# Designing a minibinder for PraB

The target is PraB, the protein activator of alkane oxidation from a Planctomycetota bacterium.

Target sequence: MQRFAIIALVLSAFVFTARPAQAQVLTKSGTCPGIMNFQVTGAAPFSRLAFIHSANTGSWVIPGGIICGTMSTGLAWPVTFGGWVNANGSGSASVNVNVASASCGRFLQVIDTITCTPTNVVVIN

Starting binder: QEKRKYRVEFSNPAGQRFRLRLEVDPDDLEQAKGLLRALDSDDPEDSMEFDSQFFKYDPDAGSFVFSFDGYPVRVTQ

Here is the predicted structure of the unmutated complex.
Amino acid sequence: MQRFAIIALVLSAFVFTARPAQAQVLTKSGTCPGIMNFQVTGAAPFSRLAFIHSANTGSWVIPGGIICGTMSTGLAWPVTFGGWVNANGSGSASVNVNVASASCGRFLQVIDTITCTPTNVVVIN
Amino acid sequence: QEKRKYRVEFSNPAGQRFRLRLEVDPDDLEQAKGLLRALDSDDPEDSMEFDSQFFKYDPDAGSFVFSFDGYPVRVTQ
Repeated sequence: MQRFAIIALVLSAFVFTARPAQAQVLTKSGTCPGIMNFQVTGAAPFSRLAFIHSANTGSWVIPGGIICGTMSTGLAWPVTFGGWVNANGSGSASVNVNVASASCGRFLQVIDTITCTPTNVVVIN
Repeated sequence: QEKRKYRVEFSNPAGQRFRLRLEVDPDDLEQAKGLLRALDSDDPEDSMEFDSQFFKYDPDAGSFVFSFDGYPVRVTQ
């Protein structure tokens, strides 16, 4: 009699114990222009994080053939690649950047290149 | 003085083709900015901009070296 109950419990447990991917979060502090801090949490351990920025928010898709190609971003084309930062063993990264006035008002997003998932977008202000 | 134009067409290890163009003010090489375009697509939005940190000037060769994802390419006039 337990054969069907076990199958149902296993399927229910599988559905209810499935966890969504950890959402990664980008935060900022400081004021543009000048030294600003950008922090990422919830990335994959030791991931190489791609910092991208644009004048506008949008839904630009990374070109096929470069890392994380076909992933949708929260930025409008044209998008500038701003650099790499490595996450630590806890999936966190923090960087201080001397931000030029020309970058004030731009939108920043970070891509975890192990999972090919983006953070939220922040404005550089 | 006119901006100098550098370019290269190259393939990544998977055989996908790209063009990189760089326009440089010779009086301010540190402000160089590049545009990488995927050549296997007609969509102009299949492109990405790169800041000067990804271009290292080689004065002996008179050219730049671009490095983004572990395979450097030379960008020439």

All structures and changes in binding here are computed rather than measured.

## 1. Arg21 to Asp, Ala38 to Pro, Met48 to Leu

In the starting binder, our first reference, Arg21 makes no lasting contact, Ala38 grazes target Pro63, and Met48 rests on target Trp60 and Phe81. This mutant binds better: agree or disagree?

Disagree; predicted binding is far worse. No reliable pose emerges, so contacts cannot tell us which swap is responsible.

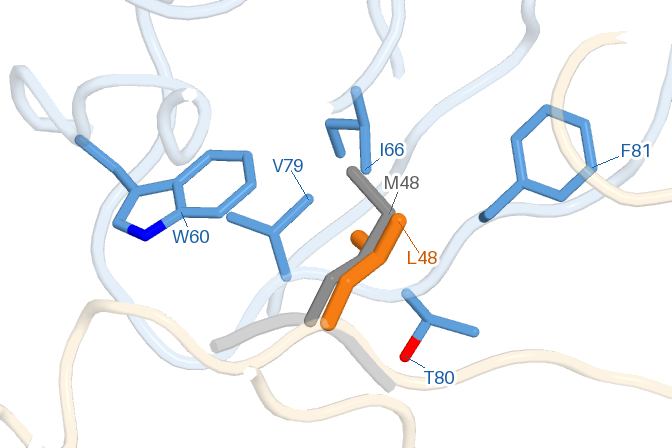
Met48 to Leu, with the old side chain gray, the new one orange, and target residues, including Trp60 and Phe81, blue. These views use one predicted model apiece and draw its polar contacts as dashes; a bond that most other predictions lack is treated as absent in the text.

## 2. Phe18 to Leu, Ala38 to Pro, Asp46 to Asn

Binder Phe18 lies against target Gly65 and Ile66, while Ala38 grazes target Pro63 and Asp46 rests on it. Do these swaps mature affinity?

Yes, predicted affinity improves, and this mutant becomes the reference. Pro38 and Asn46 both meet target Pro63, while Leu18 keeps only Gly65. Binder Gln16 also reaches Gly65, and Ser47 gains a backbone hydrogen bond to target Trp77, though Gln53 and Phe54 lose their hold on target Gly82. A snug fit between proline rings may help, but no swap is tested alone.

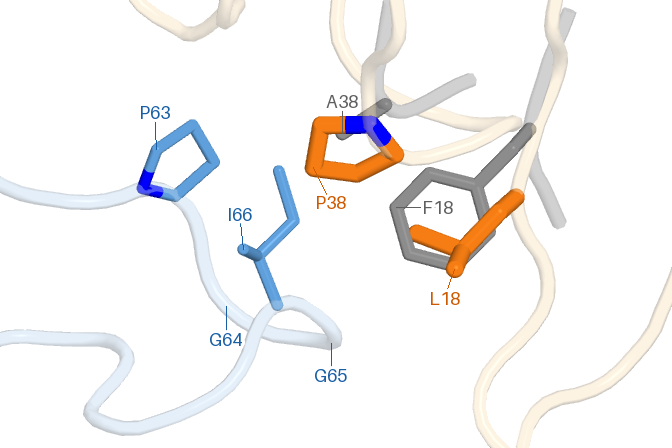
Phe18 to Leu and Ala38 to Pro, beside target Pro63, Gly65 and Ile66.

## 3. Leu18 to Phe, Leu36 to Trp, Asp69 to Leu

Binder Leu18 touches target Gly65, Leu36 touches target Ile66, and Asp69 forms a salt bridge with target Arg48. Do these swaps impair binding?

Yes, severely, according to the prediction, which finds no dependable pose. Leucine cannot keep the salt bridge, and tryptophan may crowd Ile66.

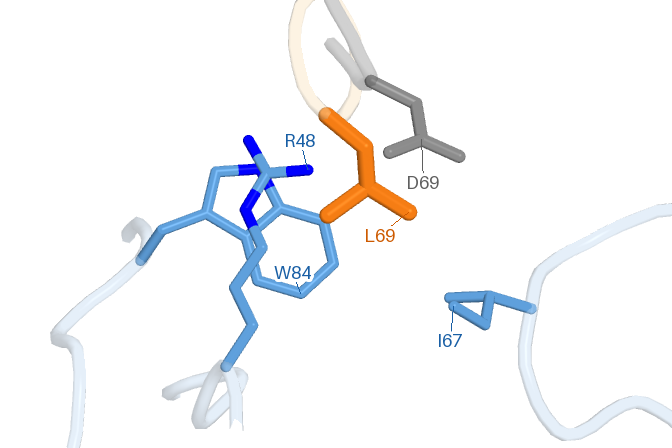
Asp69 to Leu, overlaid on the reference pose near target Arg48.

## 4. Leu18 to Ile, Met48 to Glu, Phe68 to Tyr

Binder Leu18 meets target Gly65. Met48 nestles among target Trp60, Ile66 and Phe81, and Phe68 among target Ile66, Phe81 and Trp84. Is binding better or worse after these swaps?

Far worse, as modelled, with no convincing placement. Putting glutamate's charge in a hydrophobic patch is a plausible cause.

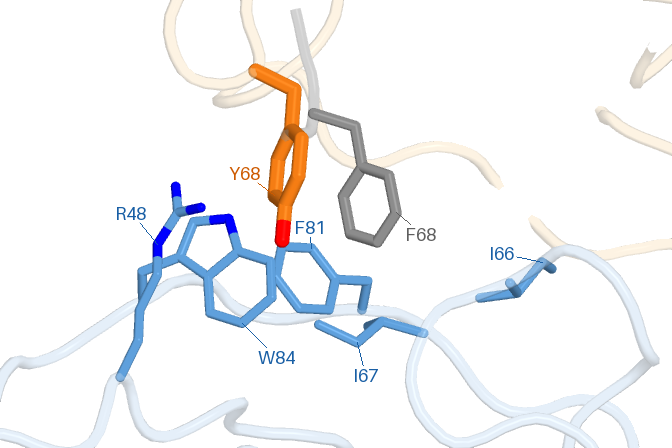
Phe68 to Tyr, overlaid on the reference pose near target Phe81 and Trp84.

## 5. Leu18 to Ile, Glu45 to Asp, Ser47 to Arg

Binder Leu18 contacts target Gly65. Glu45 hydrogen-bonds through its backbone to target Trp60 and leans on target Trp77, to which Ser47 hydrogen-bonds. Would you agree that this mutant is the better binder?

The prediction disagrees: it binds far worse, and its pose is uncertain. Arginine may be too long for serine's place.

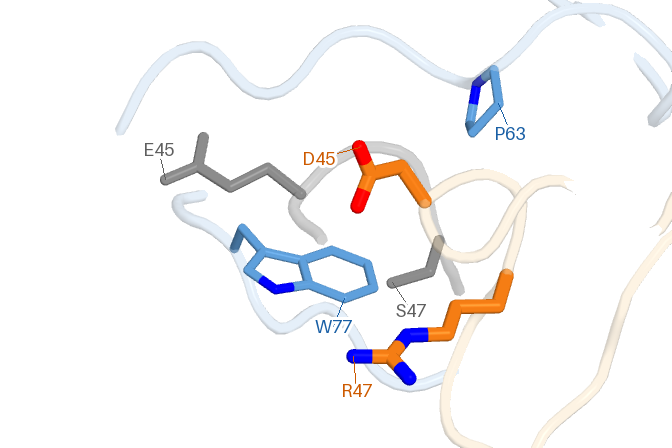
Ser47 to Arg and Glu45 to Asp, near target Pro63 and Trp77.

## 6. Asn46 to Glu, Phe68 to Trp, Asp69 to Glu

Binder Asn46 touches target Pro63, and Asp69 pairs with target Arg48. Phe68 supplements its hydrophobic contacts with a backbone hydrogen bond to target Trp84. Would this count as affinity maturation?

No, computed affinity falls steeply. Glu46 and Trp68 keep the old packing partners, but the backbone bonds to target Trp84 and Trp77 disappear. Glu69 leaves Arg48 for target Ile67. The larger side chains probably disturb the geometry these polar contacts need.

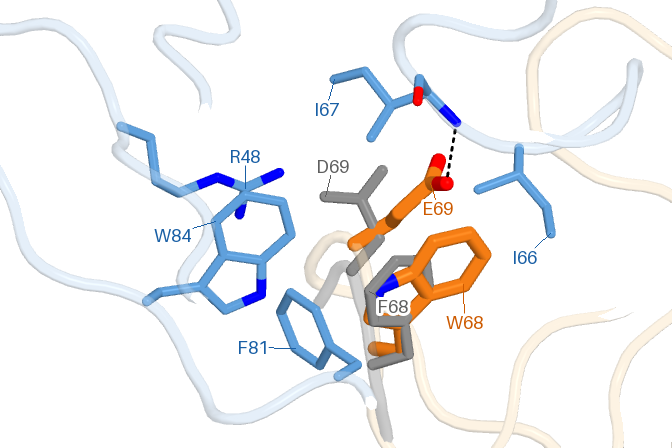
Phe68 to Trp and Asp69 to Glu, beside target Arg48, Ile67 and Trp84.

## 7. Pro44 to Phe, Glu45 to Ile, Glu49 to Leu

Binder Pro44 brushes target Trp77, and Glu45 engages target Trp60 and Trp77. Glu49 pairs backbones with target Val79 and Phe81 and hydrogen-bonds to Thr80 between them. Does binding suffer?

Yes, it is predicted to suffer badly, with no clear pose. Leucine's side chain cannot hydrogen-bond to Thr80, and losing proline may loosen the binder's loop.

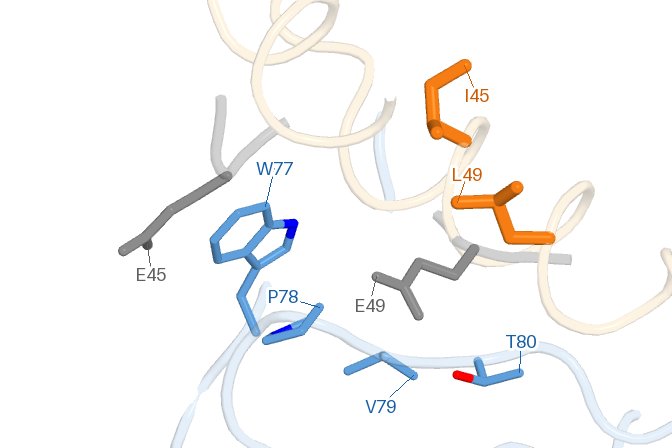
Glu49 to Leu and Glu45 to Ile, overlaid on the reference pose near target Trp77 and Thr80.

## 8. Glu45 to Tyr, Asn46 to Thr, Glu49 to Ile

Binder Glu45 sits by target Trp60 and Trp77, Asn46 by target Pro63, and Glu49 along target Val79 to Phe81. Does this mutant bind better or worse than the reference?

Much worse, by prediction, and its placement is unresolved. Position 49 again loses its polar group, which may contribute.

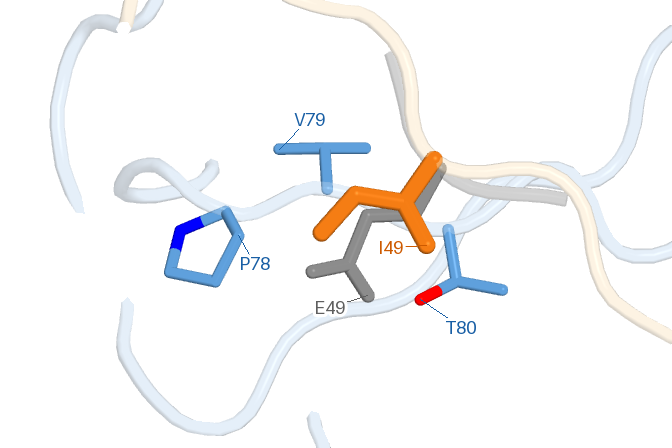
Glu49 to Ile, overlaid on the reference pose beside target Pro78, Val79 and Thr80.

## 9. Leu18 to His, Pro44 to Trp, Ser47 to Val

Binder Leu18 rests on target Gly65, while Pro44 skims target Trp77 and Ser47 hydrogen-bonds to it. Suppose someone calls this mutant an improvement: should we agree?

We should not; modelled binding is far weaker, without a trustworthy pose. The loss of serine's hydroxyl beside Trp77 is one possible reason.

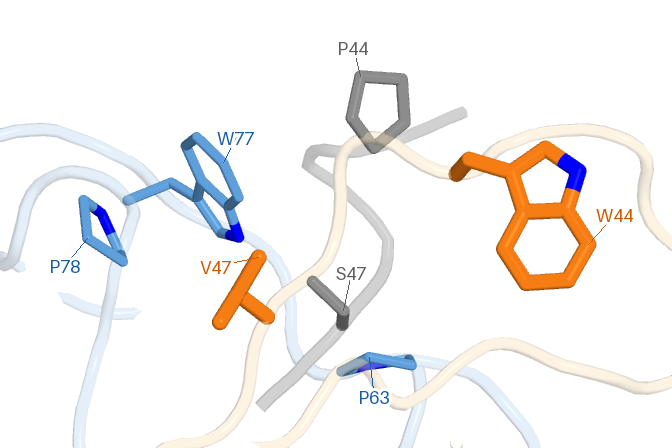
Ser47 to Val and Pro44 to Trp, overlaid on the reference pose near target Trp77.

## 10. Pro38 to Trp, Asn46 to Ile, Phe68 to Val

Binder Pro38 and Asn46 both touch target Pro63, and Phe68 spans target Ile66, Phe81 and Trp84. Are these affinity-maturing swaps?

No, they sharply erode predicted affinity and leave the pose in doubt. Valine may be too short to replace the ring, and tryptophan too bulky beside Pro63.

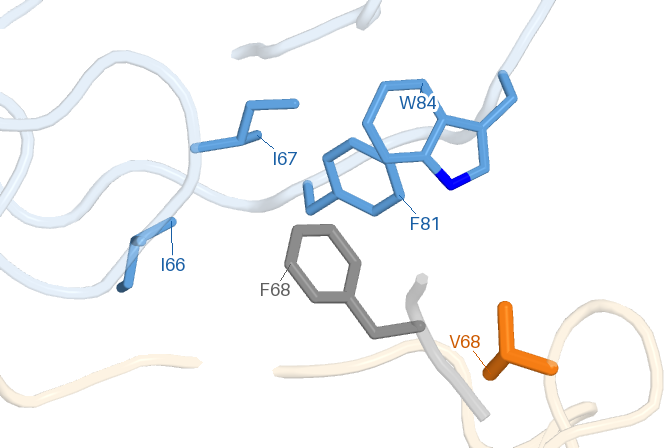
Phe68 to Val, overlaid on the reference pose near target Ile66, Phe81 and Trp84.

## 11. Leu39 to Ala, Glu49 to Gln, Val65 to Ile

Binder Leu39 and Val65 have no persistent target contact, while Glu49 runs along target Val79, Thr80 and Phe81. Do these swaps harm binding?

No, predicted binding improves, making this mutant the reference. Gln49 keeps the backbone pairing and the Thr80 hydrogen bond and also lies against target Pro78. Binder Phe68 now reaches target Ile67. A neutral amide may suit this spot by hydrogen-bonding at a lower cost in shedding water, though the other swaps could help through the binder's fold.

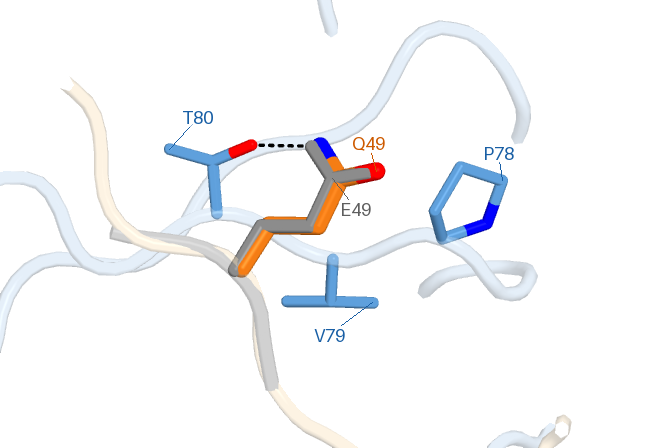
Glu49 to Gln, beside target Pro78, Val79 and Thr80.

## 12. Leu18 to Tyr, Met48 to Phe, Gln49 to Leu

Binder Leu18 meets target Gly65, and Gln49 follows target Pro78 to Phe81. Met48 now fits among target Trp60, Ile66, Ile67 and Phe81. Do the swaps leave binding stronger or weaker?

Far weaker, in the computation, with no settled pose. A rigid ring may not fit where methionine bends, and position 49 loses its amide.

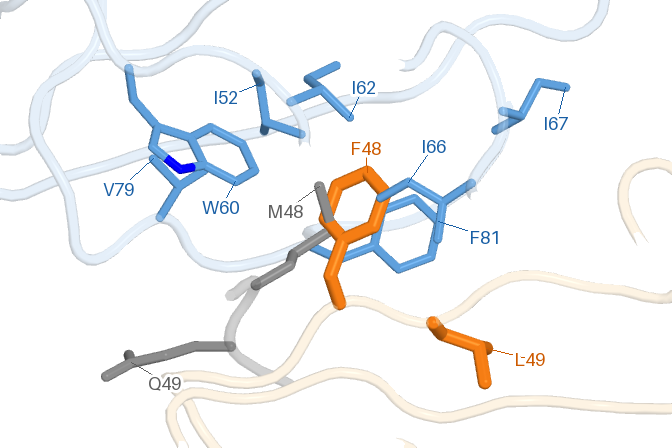
Met48 to Phe and Gln49 to Leu, near target Trp60, Val79 and Phe81.

## 13. Pro38 to Asn, Met48 to Tyr, Phe54 to Met

Binder Pro38 lies on target Pro63, while Met48 and Phe54 share target Phe81. This mutant beats the reference: agree or disagree?

Disagree; it is expected to bind far worse, and no credible pose appears. Tyrosine's bulk and hydroxyl may sit poorly in the hydrophobic patch.

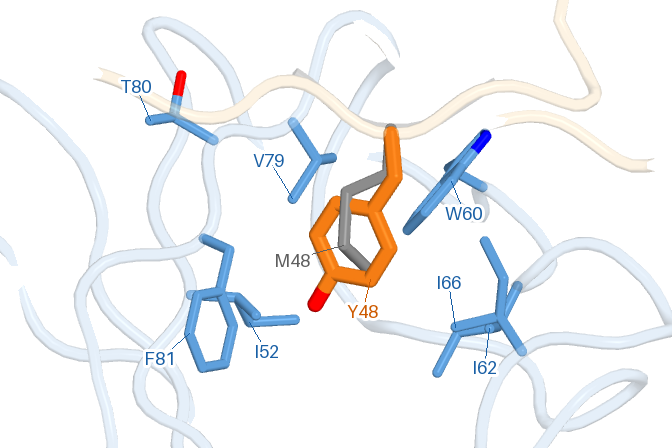
Met48 to Tyr, among target Trp60, Ile66 and Phe81.

## 14. Leu18 to Ala, Arg37 to Leu, Phe50 to Leu

Binder Leu18 touches target Gly65, Arg37 just reaches target Ile66, and Phe50 presses on target Phe81. Does affinity mature here?

No, predicted affinity drops greatly, and the binder cannot be reliably placed. Smaller side chains at 18 and 50 may leave gaps.

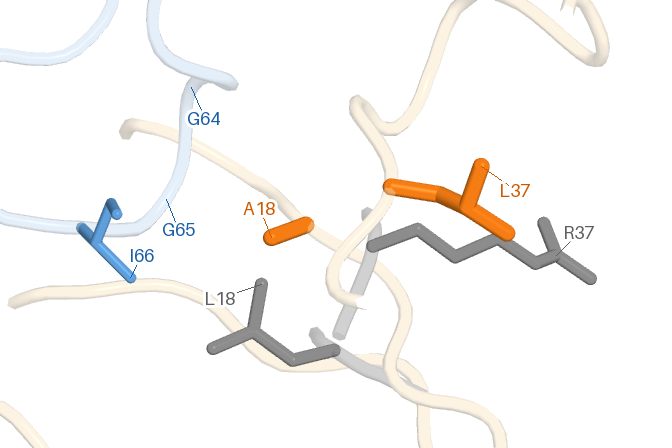
Leu18 to Ala and Arg37 to Leu, beside target Gly64, Gly65 and Ile66.

## 15. Asn46 to Met, Phe50 to His, Gln53 to Met

Binder Asn46 contacts target Pro63, Phe50 contacts target Phe81, and Gln53 grazes target Gly82. Is binding impaired?

Yes, heavily, as modelled, with no firm pose. Histidine may be too polar a partner for Phe81, though the other swaps could matter too.

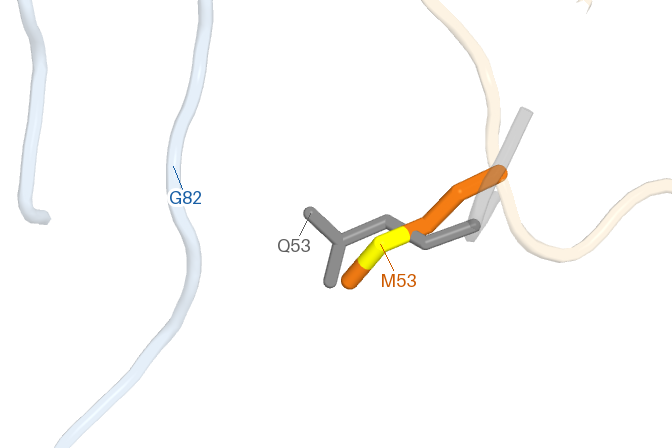
Gln53 to Met, overlaid on the reference pose near target Gly82.

## 16. Leu18 to Arg, Pro38 to Ala, Met48 to Ile

Binder Leu18 and Pro38 touch target Gly65 and Pro63 respectively, and Met48 occupies the patch around target Trp60 and Phe81. Is this mutant better or worse?

Its predicted binding is far worse, and its pose unclear. Branched isoleucine may lack methionine's reach, while arginine brings charge to a packing site.

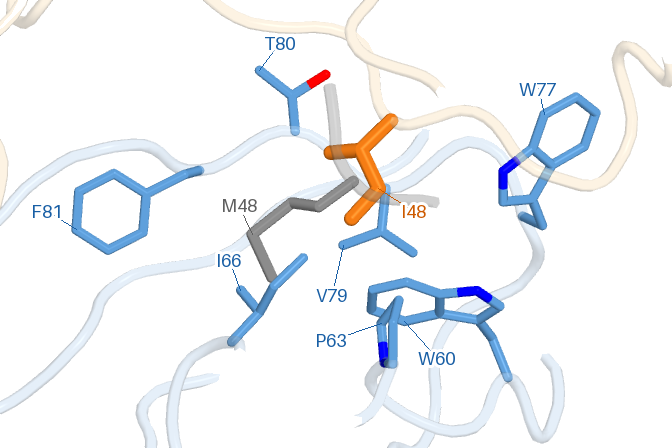
Met48 to Ile, overlaid on the reference pose near target Trp60, Ile66 and Phe81.

## What the predictions favor

The best design is mutant 11, predicted to bind far better than the start, with a confidently modelled interface. It carries Phe18 to Leu, Ala38 to Pro, Leu39 to Ala, Asp46 to Asn, Glu49 to Gln and Val65 to Ile.

Final binder: QEKRKYRVEFSNPAGQRLRLRLEVDPDDLEQAKGLLRPADSDDPENSMQFDSQFFKYDPDAGSFIFSFDGYPVRVTQ

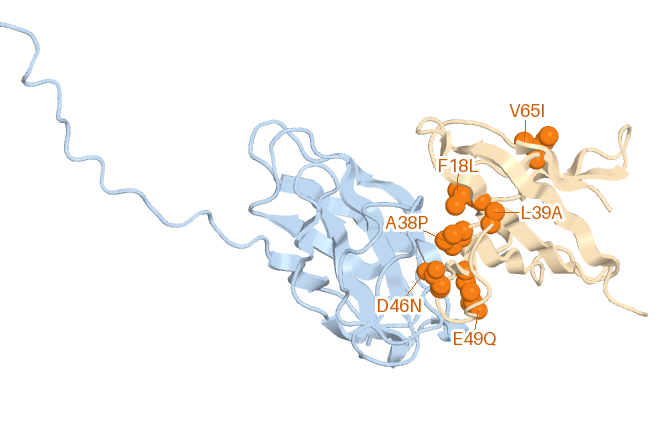
The final complex, with the target pale blue, the binder pale orange and the changed side chains as orange spheres.

Because the swaps come in groups, preferences at single positions are inferences. For the target's hydrophobic surface of Trp60, Ile66, Ile67, Phe81 and Trp84, the predictions favor a binder with flexible Met48, aliphatic Leu36, and phenylalanines at 50, 54 and 68. Against the target loop at Pro63 and Gly65, they favor modestly sized, uncharged Leu18, Pro38 and Asn46.

Polar contacts appear to align this packing: binder Gln49 pairs along target Val79 to Phe81, Glu45 and small Ser47 hold target Trp60 and Trp77, and short, acidic Asp69 meets target Arg48. The predictions argue against charged, branched or aromatic replacements at binder position 48, hydrophobic side chains at 49, removing the hydroxyl at 47, and resizing 68 or 69.